# Side-chain changes in a minibinder against exonuclease SbcD

Target, exonuclease SbcD from Enterobacteriaceae (possibly a single domain): MPVTQPLAVIKGDLAAITAQLEQWRGVEQDPPVWLDIEITTEDYLHDIQRHIQALTEDLPVEVLLVRAAASSARKYCSTPSGRRSVN

Starting design, a 94-residue minibinder: HNFFKKLNLKDYKKFKKLIKKFKKLKKKKKLKILKKILGEGEAAFFLNNLKTRSRAFKRAKFDPKNYKFYERVFKSSEFKELINIASKILKKIN

The two are predicted to dock like this:
């Protein structure tokens, strides 16, 4: 097998990452592209990792990293309405 | 110097041993045991991660231009979690 491994970094929220994955739909790629994914939300990262793996199952890519960006105070989507705290 | 000197030697040596032990398991029994211990979805996730990290582990010494990527993979919390899960599974199956 060739020594050179194709790599890509993709960034964004889950919707943006899903859209970026479409560039590999129907593409023949051997070896598969190894992905480093930087997701901008920390909501249930464990579940997000499983979701991304499911999204990539039919693509010529393999996900080796899913990293949350250090960012905002909003971490959960179970808030019905209004804000959690005020400053 | 060797790329693997920059990694935590404990995790590197532990992963190498874990790969060898999982290689000895028959494919059909491996999946059955993992599904019983982890559940069906988590077993698939674990096996995929074990496969991809094993390939990355072998390739890292021959692909120095991607050193920062491999460093991130092998220093990640995902990799440490993979090692911990694999160790616990191997203890249960002796």
């Amino acid at each position: 097998m060739p020594v050179t491994q194709p790599l890509a970094v993709i960034k964004g929220d889950l919707a943006a990452i899903t859209a970026q994955l479409e560039q590999w739909r129907g593409v023949e790629q051997d070896p598969p592209v190894w992905l480093d994914i930087e997701i901008t939300t920390e909501d249930y990262l464990h579940d997000i990792q499983r979701h991304i793996q499911a999204l990539t199952e039919d693509l010529p890519v393999e996900v080796l990293l899913v990293r949350a960006a250090a960012s905002s105070a909003r971490k959960y989507c179970s808030t019905p309405s209004g804000r959690r705290s005020v400053n | 110097h060797n790329f693997f000197k920059k990694l935590n030697l404990k995790d590197y040596k532990k992963f190498k041993k874990l790969i060898k032990k999982f290689k000895k398991l028959k494919k059909k029994k491996k999946l059955k045991i993992l599904k019983k211990i982890l559940g069906e979805g988590e077993a698939a996730f674990f096996l995929n991660n074990l496969k991809t990290r094993s390939r990355a582990f072998k390739r890292a010494k021959f692909d120095p231009k991607n050193y920062k990527f491999y460093e991130r993979v092998f220093k990640s919390s995902e990799f440490k979690e993979l090692i911990n899960i694999a160790s616990k599974i191997l203890k249960k199956i002796n």

The site on the target combined strands bearing L7, W34, D36, E62 and L65, loop residues including Q5 and L64, and a helical face with Q49, R50 and Q53. The binder met it mainly through helices 4 and 5 and the start of helix 6.

All structures came from modelling, and the effects on binding were predicted by scoring those interfaces rather than measured. Each variant was compared with the template, the best design up to that point.

## N to I at position 49, R to I at 59, E to V at 78

This variant scored far below the starting design and could not be placed reliably. Binder R59 had hydrogen-bonded to target Q5 and lain against W34, while binder E78 had bonded to target Q49 and the V66 backbone. Hydrocarbon side chains cannot make such bonds, a plausible cause. Binder N49 had only grazed the target.

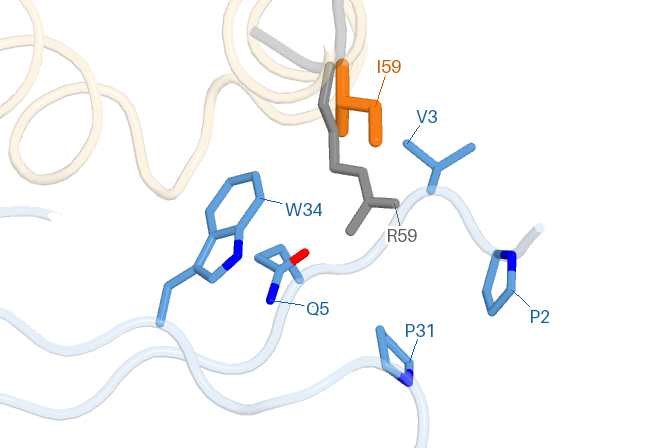
R to I at 59, overlaid on the earlier pose near target Q5 and W34, with the old side chain gray, the new orange and target residues blue. In every panel, a dashed line is a polar contact in that particular model; the text counts only contacts that most of the models share.

## F to R at position 62, R to F at 72, V to A at 73

Predicted binding was sharply reduced, and the binder's position became uncertain. In helix 5, R72 had formed a salt bridge with target D36, and V73 had rested on target L64 and L65. Phenylalanine has no charge and alanine little reach, so both contacts probably suffered. Binder F62 had been marginal.

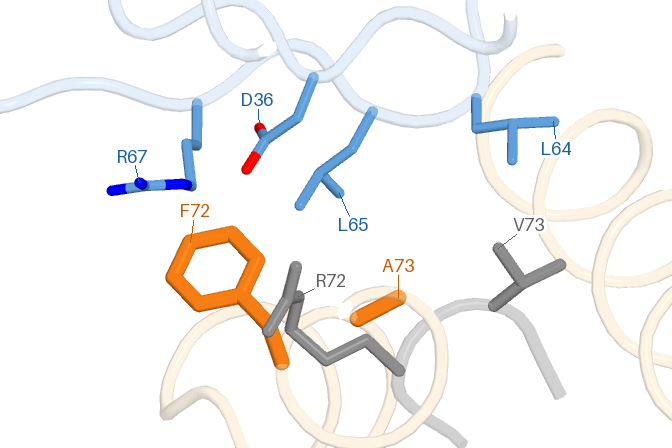
R to F at 72 and V to A at 73, with target D36, L64, L65 and R67.

## E to D at position 42, R to Q at 59, D to Y at 63

The variant ranked worse. Aspartate, one carbon shorter than glutamate, lost the salt bridge to target R50. Binder Q59 bonded to the backbone of target V3 and Q5, and Y63 bonded to target T4. These gains apparently did not offset the missing bridge and other lost bonds, including binder N48 to target Q53.

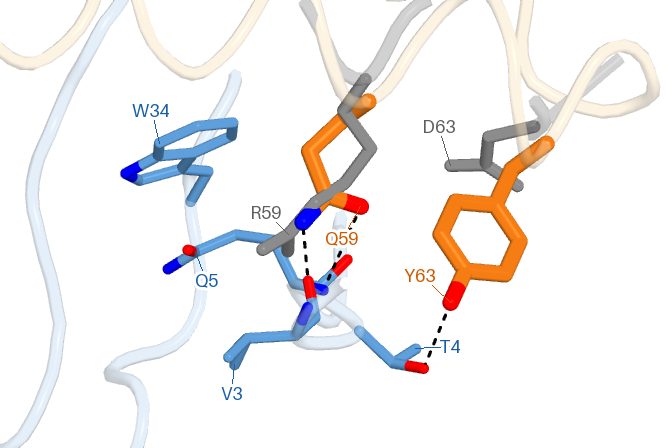
R to Q at 59 and D to Y at 63 near target V3, T4, Q5 and W34, with the old binder overlaid on the new pose.

## E to D at position 42, R to Q at 53

This pair underperformed heavily in silico, leaving no dependable pose. It shortened the partner of target R50 and replaced the helix 4 arginine that had bonded to the backbone of target V63 and L64. The two effects could not be separated.

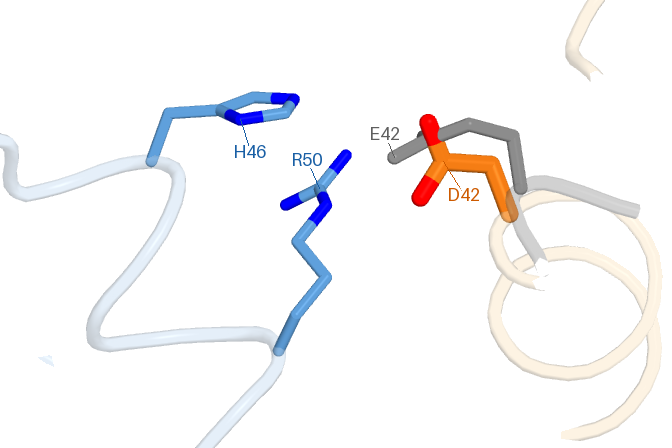
E to D at 42, overlaid on the earlier pose beside target H46 and R50.

## N to K at position 48, E to Q at 78

Predicted binding was improved, and this variant became the template. Binder Q78, in helix 6, kept the bond to the target's V66 backbone and rested against target Q49 instead of bonding to it, so a negative charge seemed unnecessary there. Binder K48 only brushed target Q53, giving up the asparagine's hydrogen bond. Binder T52 and V73 also lost contact with target L64 and L65, respectively. The contacts did not explain the gain.

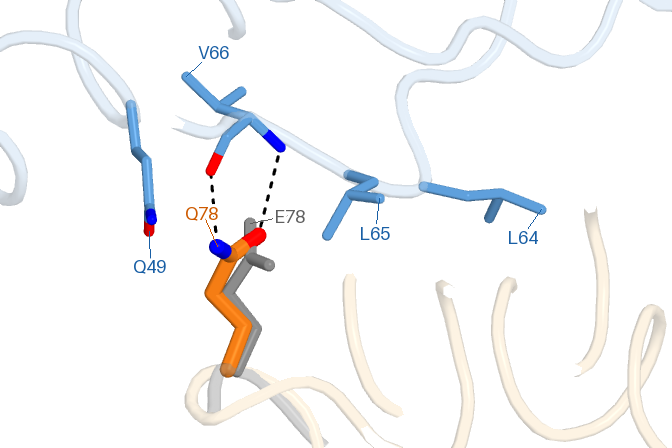
E to Q at 78, with target Q49, L64, L65 and V66.

## N to Q at position 49, T to V at 52, R to N at 53

These helix 4 changes scored above the template and were carried forward. Valine resembles threonine with a methyl in place of the hydroxyl, and binder V52 added target L64 to its contact with E62. Binder Q49 remained peripheral, while N53 gave up the arginine's backbone bonds. Elsewhere, binder A56 reached target L64 and Q78 reached target L65. Closer nonpolar packing may have outweighed the lost bonds, though no single change could be credited.

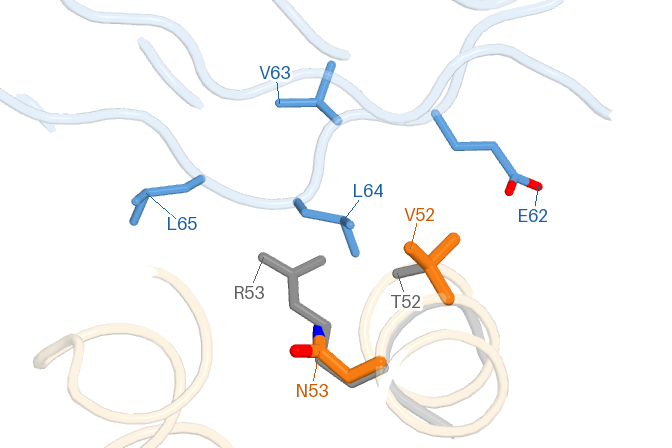
T to V at 52 and R to N at 53, with target E62, V63, L64 and L65.

## E to D at position 42, F to Y at 45, R to F at 72

The variant ranked far worse, with no trustworthy placement. It altered the binder's partners for both target R50 and D36, putting those salt bridges at risk. It also added a hydroxyl to the ring that had lain across target Q49, R50 and Q53.

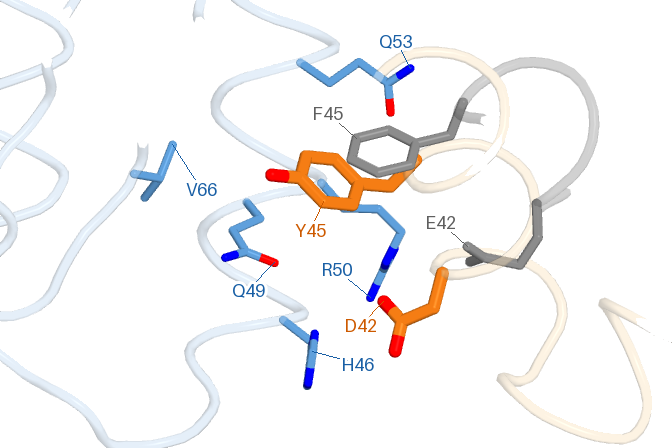
F to Y at 45 and E to D at 42, with target H46, Q49, R50 and Q53.

## R to H at position 59, Y to K at 70, Q to M at 78

Predicted binding fell steeply, and the pose was unresolved. Binder R59 and Y70 had both touched target W34. Histidine lacks arginine's reach and lysine lacks tyrosine's ring, so the tryptophan may have lost cover. Methionine at 78 had no amide to offer the target's V66 backbone.

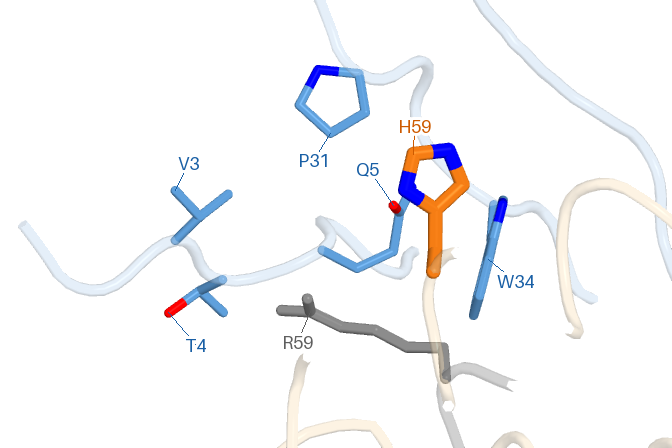
R to H at 59, with target V3, Q5 and W34.

## F to Q at position 45, R to K at 59, N to M at 66

This combination scored far below the template and yielded no credible complex. Glutamine removed the ring against the target's helix, and methionine replaced a loop residue touching target L7. Lysine kept the charge at 59 but lacked arginine's flat guanidinium group, which may suit the neighbourhood of target Q5 and W34.

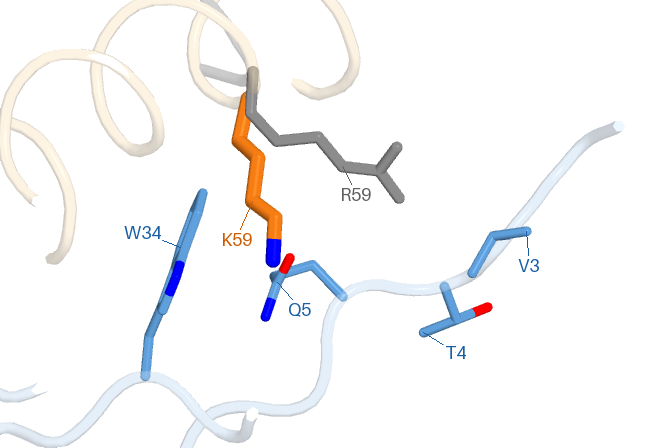
R to K at 59, overlaid on the earlier pose near target V3, Q5 and W34.

## F to Q at position 45, K to S at 48, Q to R at 78

The variant underperformed by a wide margin and could not be docked with confidence. Binder K48 had only skimmed target Q53 and E57, making the other changes likelier causes. The ring at 45 was again missing, and arginine brought bulk and charge where binder Q78 had fitted against target Q49, L65 and V66.

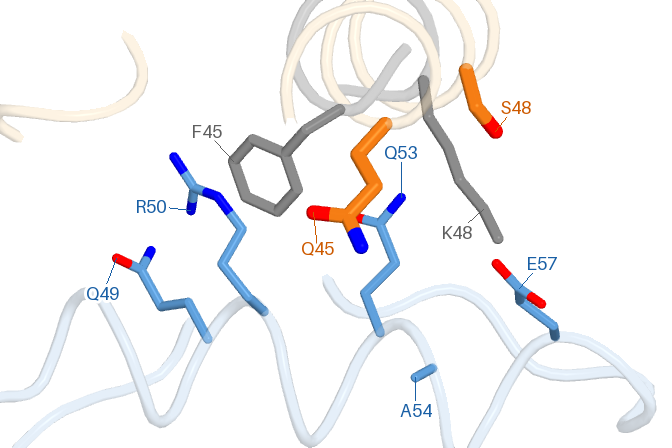
F to Q at 45 and K to S at 48, overlaid on the earlier pose near target Q49, R50, Q53 and E57.

## E to K at position 42, N to K at 66

Predicted binding was greatly reduced. The charge reversal at 42 replaced the salt bridge with a faint contact between lysine and the like-charged target R50, a likely penalty. Binder K66 bonded to the target's Q5 backbone but left L7, and binder F69 lost target L35. New contacts from binder R59 and V73 evidently did not compensate.

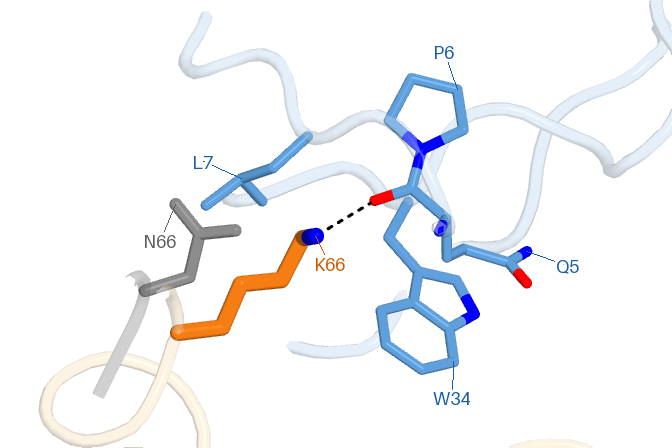
N to K at 66, with target Q5, P6, L7 and W34.

## E to D at position 42, N to Y at 66, F to Y at 69

This variant ranked worse, and its pose shifted. Binder Y66 spread over target Q5, L7 and W34 and bonded to the nearby backbone. Binder Y69 bonded to target D36 but lost W34 and L35. D42 missed target R50, while binder Y70 left target W34 and A56 left L64. The new hydrogen bonds seemed to come at the expense of the salt bridge and existing packing.

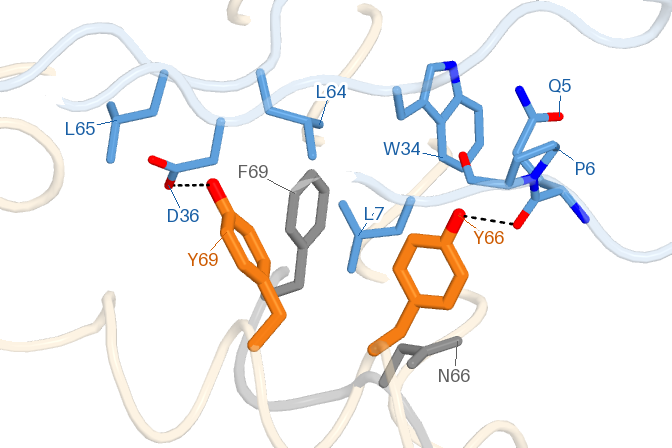
F to Y at 69 and N to Y at 66, with target Q5, L7, W34, D36 and L64.

## Q to L at position 49, V to T at 52, R to Q at 55

The result scored far below the template, without a settled pose. Binder R55 had both lain against target W34 and paired with E62, and neutral glutamine cannot form that salt bridge. Threonine returned a hydroxyl near target L64, while leucine replaced a lightly engaged amide at binder position 49.

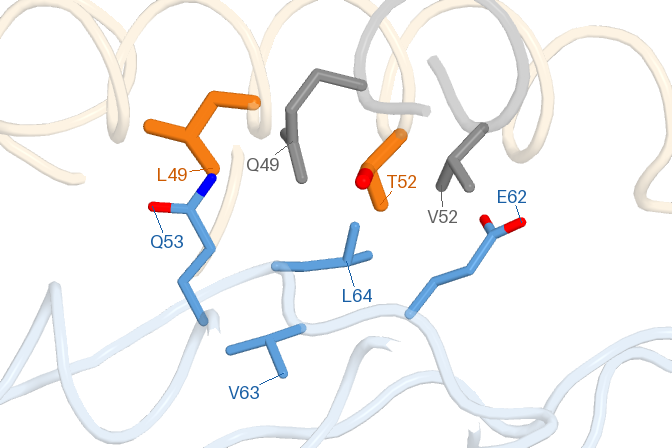
V to T at 52 and Q to L at 49, with target Q53, E62, V63 and L64.

## R to W at position 55, A to Y at 56, K to T at 65

Predicted binding was much reduced, and placement was unreliable. Binder A56 had sat against target W34 and L64, where tyrosine probably lacked room. Tryptophan at 55 added more bulk and removed the charge facing target E62. Binder K65 had made no lasting contact.

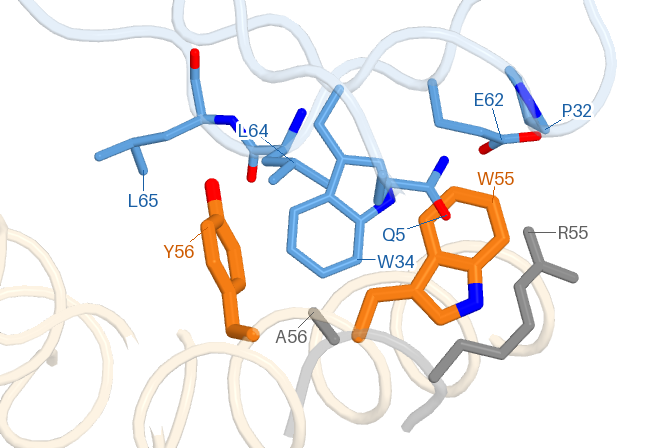
A to Y at 56 and R to W at 55, with target W34, E62 and L64.

## E to G at position 42, R to L at 55, F to L at 69

The variant ranked far worse and gave no convincing pose. It removed the charged partners of target R50 and E62, and glycine may also have loosened helix 4. Binder F69 had spanned target L7, W34, L35, D36 and L64, a patch that leucine would probably cover less fully.

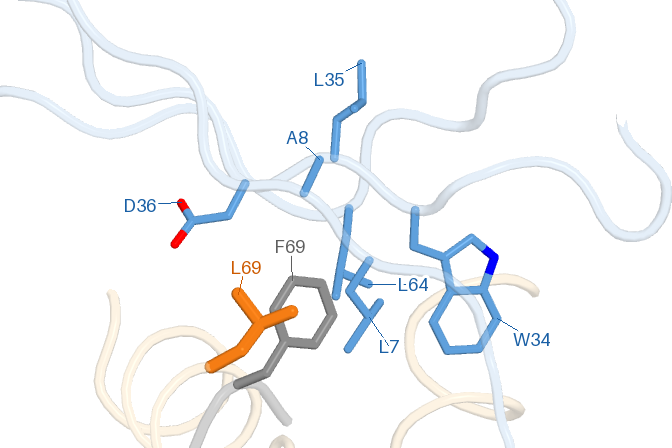
F to L at 69, with target L7, W34, L35, D36 and L64.

## L to V at position 38, F to K at 62, S to K at 87

This variant outperformed the template in silico and replaced it. None of these positions, in helices 3, 4 and 6, contacted the target consistently before or after. Binder V52 did gain contact with target W34, so the effect may have been indirect, but its source remained unclear.

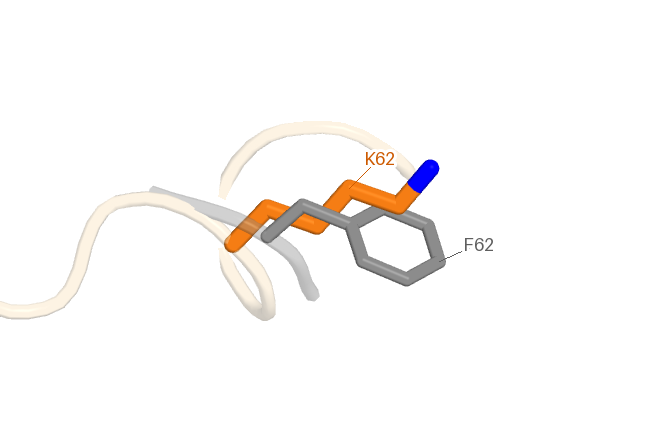
F to K at 62, with no target residue close enough to draw.

## The best design and what the target favored

The last variant was the best overall, ranking far better than the start with a confidently predicted interface. It carried V38, K48, Q49, V52, N53, K62, Q78 and K87.

Final sequence: HNFFKKLNLKDYKKFKKLIKKFKKLKKKKKLKILKKIVGEGEAAFFLKQLKVNSRAFKRAKKDPKNYKFYERVFKSSQFKELINIAKKILKKIN

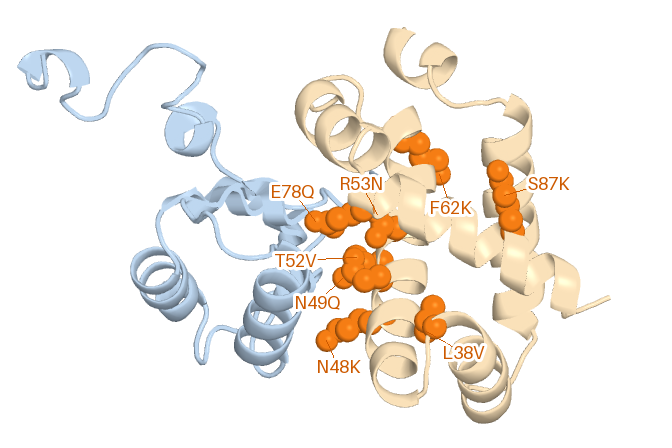
The final complex, with the target pale blue, the binder pale orange and side chains that differ from the start as orange spheres.

Because changes always came in groups, the preferences at single positions were inferences. The predictions favored close cover of target W34 and L64: aromatic binder residues F69 and Y70, compact nonpolar V52, A56 and V73, and the long arginines at 55 and 59. Around this patch, they favored binder E42 opposite target R50, R55 opposite E62 and R72 opposite D36. Binder F45 suited the target's helix, and an amide at 78 suited the backbone near target V66.

The predictions argued against shortening or reversing the acid at 42, replacing the arginines at 55, 59 or 72, altering the rings at 45, 69 or 70, and adding bulk at 56. New hydrogen bonds did not rescue variants that gave up the salt bridge to target R50.